Side-chain swaps in a minibinder against TsaE

The binder covers an exposed strand edge on TsaE, a tRNA threonylcarbamoyladenosine biosynthesis protein from Selenomonadaceae, together with the neighbouring loops and helical surface. All structures and outcomes here are computed predictions, and none comes from an experiment.

Target sequence: MFKIITNSPEQTSLLGEKIAKLIKDNLVICLEGDLGAGKTLFTQGFCQALNVKETVTSPTFNLMNVYEGDKRIYHFDLYRLENENDLYEIGFYEYTDVEDEIALIEWPDRFIDCMPDDYLHLKIERTSIDSQREITVILHGEKYKNLYEEMKKTCQF

Starting sequence of the 63-residue binder: LPEERRVLDGLDPEETRRLFRQAVDEYHAEAKAAGIRHIEVDVHRVESPDGRELLEVILTPVR

A model of the two together, with the target as the first chain:
């Protein structure tokens, strides 16, 4: 794993933009972080870099948003889900078996065992400095290793 | 493009997943044809007249 420091909301949004520009074919990415940690700012920059024209908000009160940009984006918020059976009944595995799509998953915590074999996990945490965030980047599987290594080189502030 | 509600009356969990995916894909294609590039998808449980617990998909366009 490695860590990225952002020193402002603008840098957290720019991090999303930088990562999105490195995607070649597809991605499964999980965003972990408490309320107000910066997941929405990250997601807005990420989606804007993929030419999503609509206002991007967290789907906290619905299961999923589907955006059309340079790629189709399945934006999940798992906060409201109660059990793994619900997740499988809606075909979550099929949505995360991406080929030319992106699955962006908020609040993965209780369903980590339901994630596919290959994904990036970003953990966004506050520090003692109010404007600062610490983003821990964790690679799962080998599929996104090249993206992960490019992030190490290019996603520092 | 109006909101769509669709009860997924699958015979088993595999058919339910297929019906869910089909509903999302069809509605998204209709939304795209109408110039809408963002849809919201939600589900909740409903009871059928014969007492079975089914999923209802709610599909909403977002401008």
């Amino acid at each position: 794993m490695f860590k990225i420091i952002t020193n402002s909301p603008e840098q957290t949004s720019l991090l999303g933009e930088k990562i999105a520009k490195l995607i070649k074919d597809n991605l499964v990415i999980c965003l972990e972080g408490d309320l107000g940690a910066g997941k929405t700012l990250f997601t807005q920059g990420f989606c804007q870099a993929l030419n999503v024209k609509e206002t991007v908000t967290s789907p906290t009160f619905n299961l999923m948003n589907v955006y059309e940009g340079d790629k189709r984006i399945y934006h999940f918020d798992l906060y409201r889900l109660e059990n793994e059976n619900d997740l499988y009944e809606i075909g979550f595995y099929e949505y995360t078996d991406v080929e030319d799509e992106i699955a962006l998953i908020e609040w993965p915590d209780r369903f980590i065992d339901c994630m596919p074999d290959d994904y990036l996990h970003l953990k966004i945490e506050r520090t003692s400095i109010d404007s600062q965030r610490e983003i821990t980047v964790i690679l799962h599987g080998e599929k996104y290793k090249n993206l992960y290594e490019e992030m190490k080189k290019t996603c520092q502030f | 493009l109006p909101e769509e509600r669709r009860v997924l009356d699958g015979l088993d969990p595999e058919e339910t997943r297929r019906l869910f995916r089909q509903a999302v894909d069809e509605y998204h294609a209709e939304a795209k044809a109408a110039g809408i590039r963002h849809i919201e998808v939600d589900v909740h449980r409903v009871e059928s007249p014969d007492g079975r617990e089914l999923l209802e998909v709610i599909l909403t366009p977002v401008r």

The binder's second strand pairs with target Leu63 to Val66, and its first helix lies alongside, reaching target Ile90 and Tyr95. Each mutant is built on, and compared with, the best design so far, called the baseline.

What does Arg17Gly do to the binder's helix, where the arginine rests against target Tyr88, Glu89 and Gly91 and forms a salt bridge with Glu94? The mutant ranks far higher and becomes the baseline. Glycine only grazes the target, but binder Thr16, Phe20 and Arg21 gain contacts with target Glu89, Met64 and Gly91, respectively. Removing the long side chain probably lets the helix settle closer.

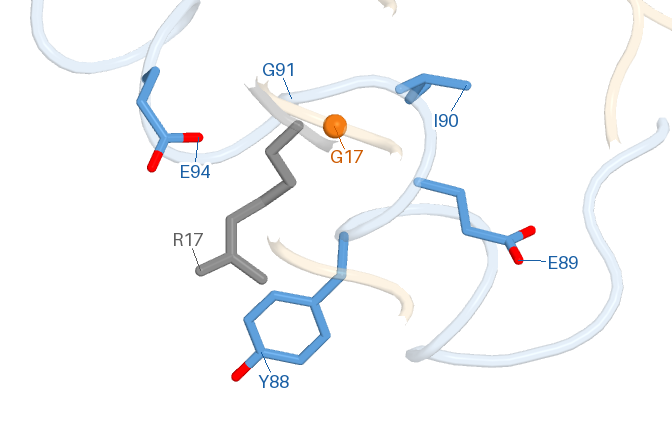
Arg17Gly near target Tyr88 to Gly91 and Glu94, with the old side chain gray, the new one orange and target residues blue. Here and below, any dashes link polar atoms that lie close in one sampled model; the text counts only contacts that most of the models share.

How does Val41Leu + Arg63Glu fare? The binder's strand valine sits against target Met64 and makes backbone hydrogen bonds with Asn62 through Met64, while its loop arginine merely brushes target Glu54. The pair scores far below the baseline. Leucine keeps Met64 but loses the Asn62 bond, and the glutamate has no stable partner. Strand pairing may suffer, though either swap could be responsible.

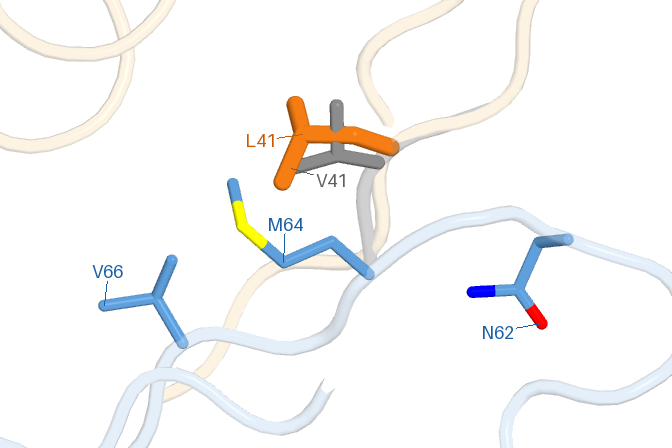
Val41Leu beside target Asn62, Met64 and Val66.

What about Thr16Ala + Ile39Glu, given that the threonine touches target Glu89 and the isoleucine both pairs with and leans on target Val66? Predicted affinity decreases sharply. Both new residues keep those contacts, but the binder shifts and its Phe20 leaves target Met64. A charge against nonpolar Val66 is a plausible cost, although the alanine may contribute.

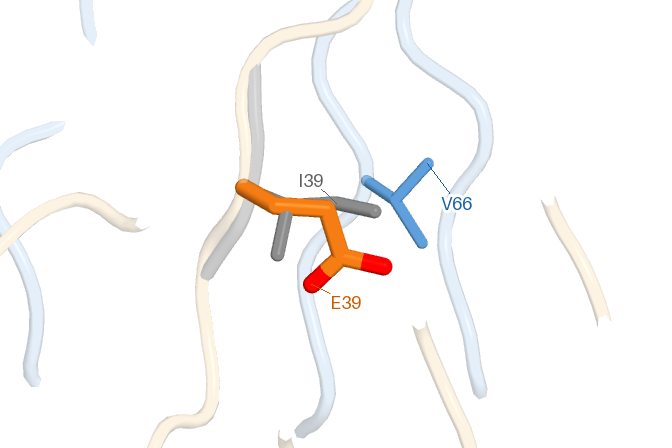
Ile39Glu beside target Val66.

And if Ile39His alone replaces that partner of target Val66? It ranks lower. Histidine retains the backbone pairing and the side-chain contact, so the likely difference is chemical: Val66 seems to prefer a branched hydrocarbon to a polar neighbour.

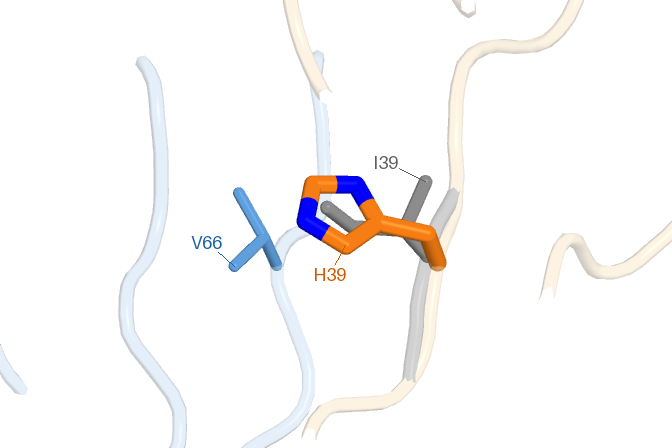
Ile39His beside target Val66.

Next, what follows from Asp25Val + His28Met in the helix? The aspartate hardly reaches target Tyr95, while the histidine contacts target Val66 and Arg72 and hydrogen-bonds to the latter. This mutant is predicted to bind much more weakly. Valine skims Arg72 and Tyr74, and methionine adds Glu68 but gives up the hydrogen bond. Binder Thr16, Phe20 and Arg21 each lose a contact, suggesting a displaced helix that cannot be pinned on one swap.

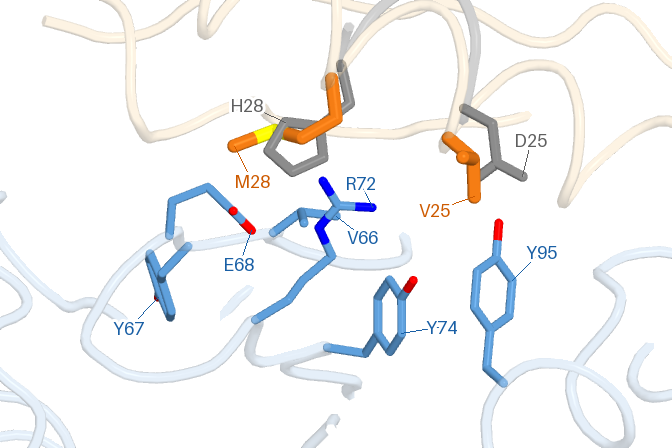
His28Met and Asp25Val near target Val66 to Glu68, Arg72, Tyr74 and Tyr95.

What happens with His38Phe, at a strand position lying against target Glu54 and Tyr67? It scores below the baseline. The new ring adds target Asn65, but binder Val43 loses a backbone hydrogen bond to target Arg80, and binder Arg21 leaves Gly91. The local gain may come at the expense of fit elsewhere.

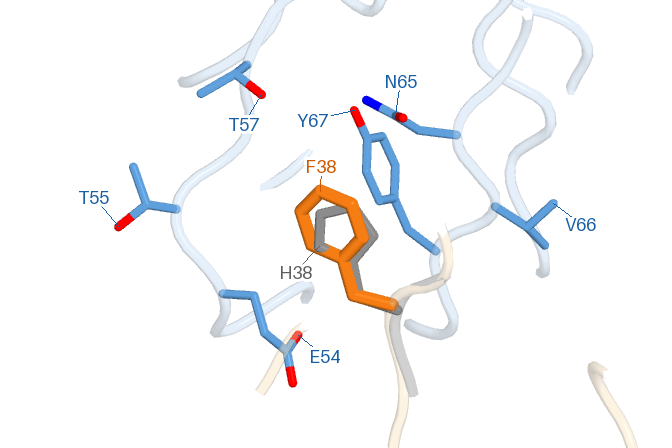
His38Phe among target Glu54, Thr55, Thr57 and Asn65 to Tyr67.

What does Val41Leu do by itself, where valine meets target Met64 and pairs with the target strand? It is expected to hurt badly, even without the loop swap. The backbone bond to target Asn62 again disappears, as does the salt bridge from binder Lys32 to target Glu68. Leucine branches farther from the backbone than valine, a shape that may fit poorly here.

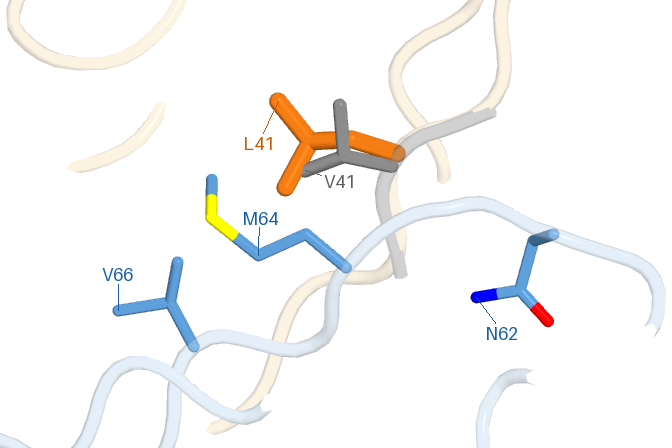
Val41Leu alone, with target Asn62, Met64 and Val66.

How does Lys32Gln play out, when this helix lysine bridges to target Glu68 but also sits near positively charged Arg72? Predicted affinity is essentially unchanged, so lysine stays. Glutamine still touches Glu68 and hydrogen-bonds to Arg72. Losing an attraction and a repulsion together may roughly cancel.

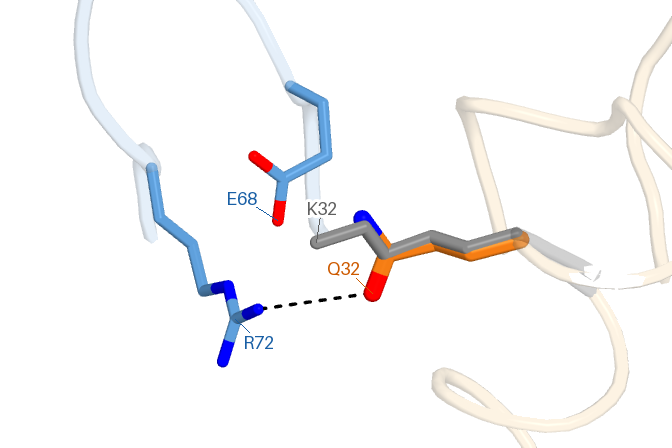
Lys32Gln with target Glu68 and Arg72.

Now consider Phe20Leu: what happens where the helix's phenylalanine spans target Leu63, Met64, Ile90 and Tyr95? The mutant ranks far lower. Leucine holds only Ile90, and binder Val24 also loses target Met64. The smaller side chain apparently cannot fill this broad hydrophobic patch.

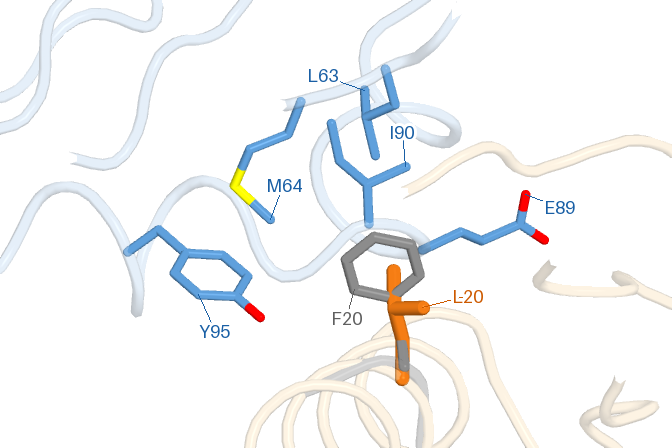
Phe20Leu among target Leu63, Met64, Glu89, Ile90 and Tyr95.

Where does Gly17Pro + Pro49Ser land, with the glycine grazing target Tyr88 to Gly91 and the loop proline making no lasting contact? Far below the baseline. Pro17 presses on target Tyr88 and Glu89, Ser49 remains unengaged, and binder Phe20 and Arg21 lose contacts. Proline may crowd or bend the helix, although the loop swap is not tested separately.

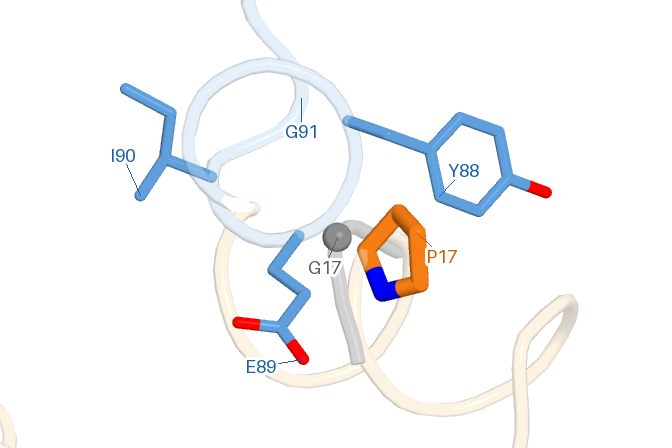
Gly17Pro near target Tyr88 to Gly91.

What comes of Asp42Tyr, when the strand aspartate touches target Asn62 and forms a salt bridge with Arg80? Predicted affinity decreases. Tyrosine reaches target Phe61 and makes a backbone bond with Asn62, but the salt bridge goes, and binder Val41 loses its bonds to target Asn62 and Leu63. The added surface seems not to repay the lost charge and altered pairing.

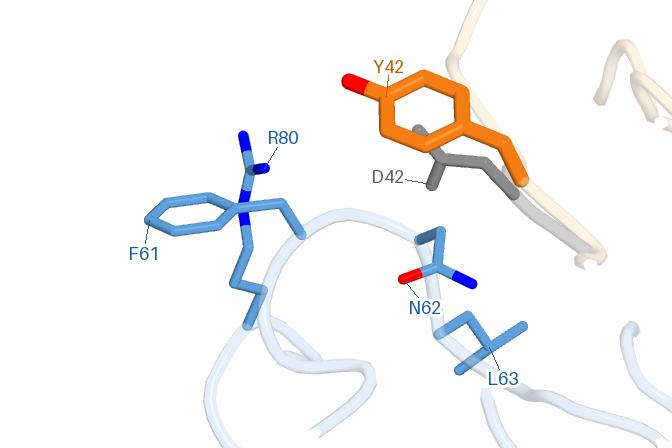
Asp42Tyr with target Phe61 to Leu63 and Arg80.

How does Val41Ile compare, at the valine that rests on target Met64 and bonds to the target strand? It ranks about level and is not adopted. Isoleucine preserves all those contacts, including Asn62, though binder Lys32 loses its salt bridge. Like valine, it branches at the first side-chain carbon, which probably suits this strand.

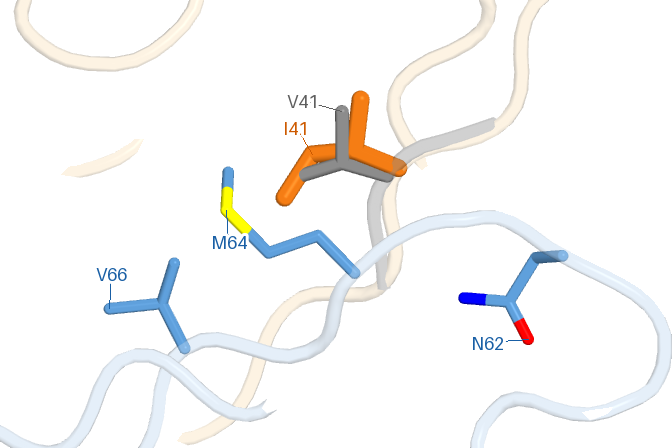
Val41Ile beside target Asn62, Met64 and Val66.

What of His28Phe, at the histidine that contacts target Val66 and hydrogen-bonds to Arg72? This mutant is predicted to bind more tightly and becomes the baseline. Phenylalanine lies against target Val66, Glu68 and Arg72 with no hydrogen bond. Methionine reached the same residues in its double mutant, so the benefit may come from how a flat, nonpolar ring covers them.

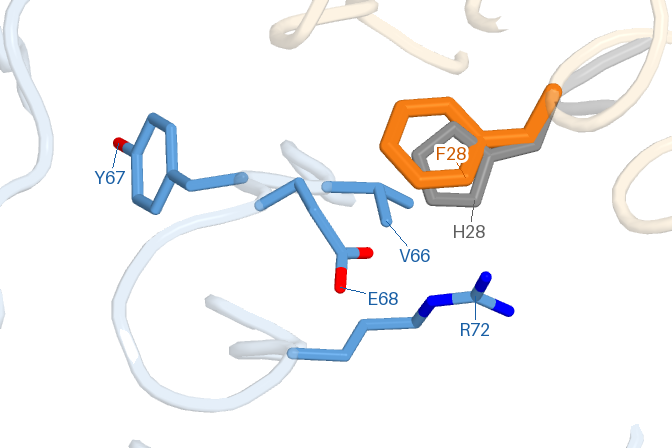
His28Phe against target Val66 to Glu68 and Arg72.

What does Arg37Gly change in the binder's loop, where arginine touches target Glu68 and hydrogen-bonds to its backbone? The ranking hardly moves, and the baseline stands. Glycine keeps the backbone pairing with Glu68 and adds a backbone bond to target Glu54, perhaps offsetting the lost side chain.

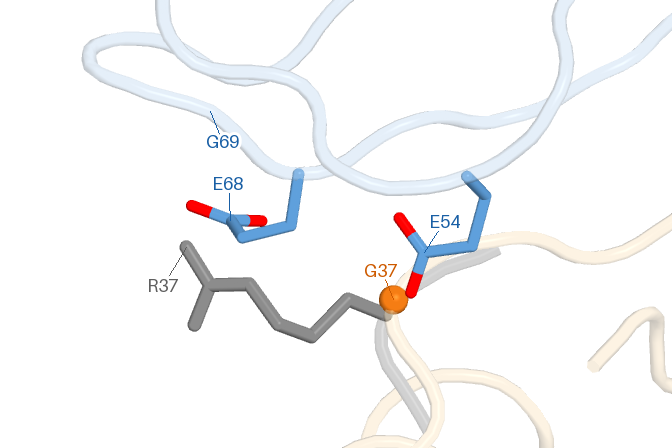
Arg37Gly near target Glu54, Glu68 and Gly69.

And His38Arg, in place of the histidine against target Glu54 and Tyr67? It scores about the same and is not kept. Arginine retains both contacts and adds hydrogen bonds to target Thr57 and the Thr55 backbone. These may barely repay the cost of ordering a flexible side chain and displacing its water.

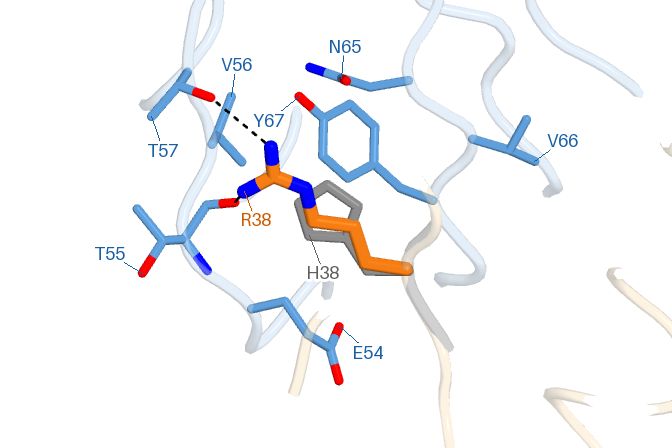
His38Arg among target Glu54 to Thr57 and Asn65 to Tyr67.

What is the effect of Glu40Gln, on a strand glutamate that only brushes target Asn62, Met64 and Asn65? There is no appreciable predicted change, and glutamate stays. Glutamine is just as loosely engaged, so the charge here probably matters little.

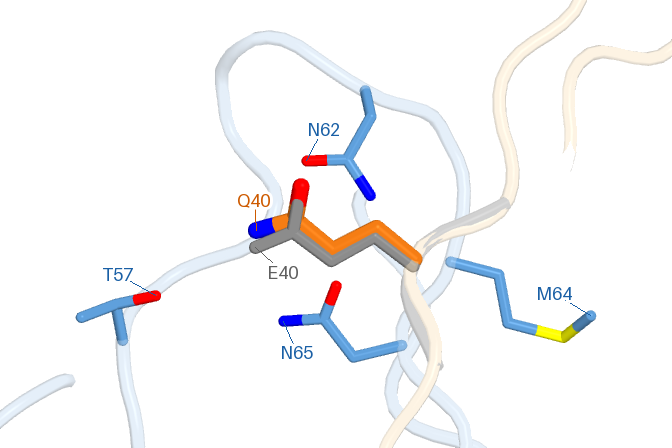
Glu40Gln near target Thr57, Asn62, Met64 and Asn65.

What happens when Arg37Gly + His38Phe replaces both the arginine at target Glu68 and the histidine at target Glu54 and Tyr67? The pair ranks higher and is carried forward. Gly37 bonds through its backbone to target Glu54 and Glu68, Phe38 contacts Glu54, Val56, Asn65 and Tyr67, and binder Phe28 gains Tyr67. Glycine alone was neutral, and Phe38 previously ranked lower, so context appears decisive. A more flexible loop may let the ring settle, but Phe28 was also absent from that earlier mutant and could matter too.

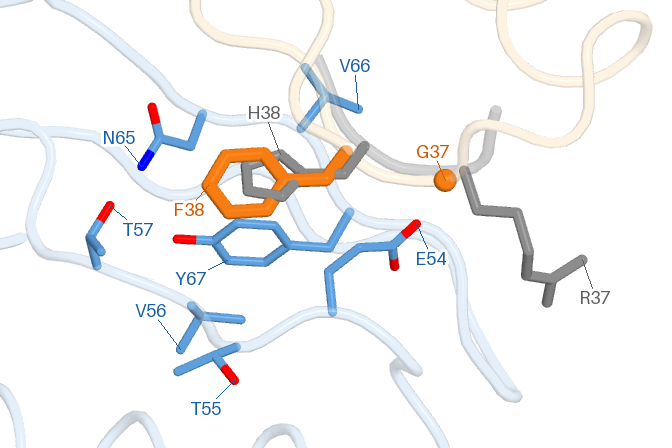
His38Phe and Arg37Gly among target Glu54 to Thr57 and Asn65 to Tyr67.

The best design overall carries Arg17Gly + His28Phe + Arg37Gly + His38Phe. It ranks far above the start, and its interface is predicted with confidence.

Final sequence: LPEERRVLDGLDPEETGRLFRQAVDEYFAEAKAAGIGFIEVDVHRVESPDGRELLEVILTPVR

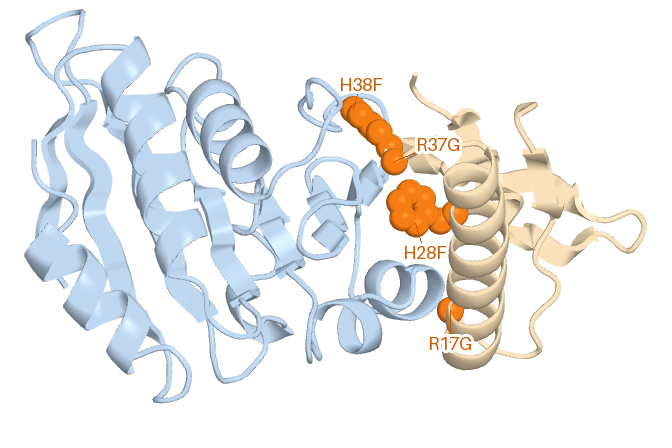
The final complex, with the target pale blue, the binder pale orange and side chains that differ from the start as orange spheres.

So what does this target want? The predictions favor a binder strand paired with target Asn62 to Val66, carrying nonpolar Ile39 against Val66, valine or isoleucine at 41 against Met64, and acidic Asp42 facing Arg80. In the binder's helix, they favor glycine at 17, Phe20 across target Leu63, Met64, Ile90 and Tyr95, and Phe28 over target Val66 and Arg72. Binder Phe38 is favored in the company of Gly37 and Phe28, while positions 32 and 40 tolerate glutamine. They argue against bulk at binder position 17, a smaller side chain at 20, polar residues at 39, leucine at 41 and tyrosine at 42.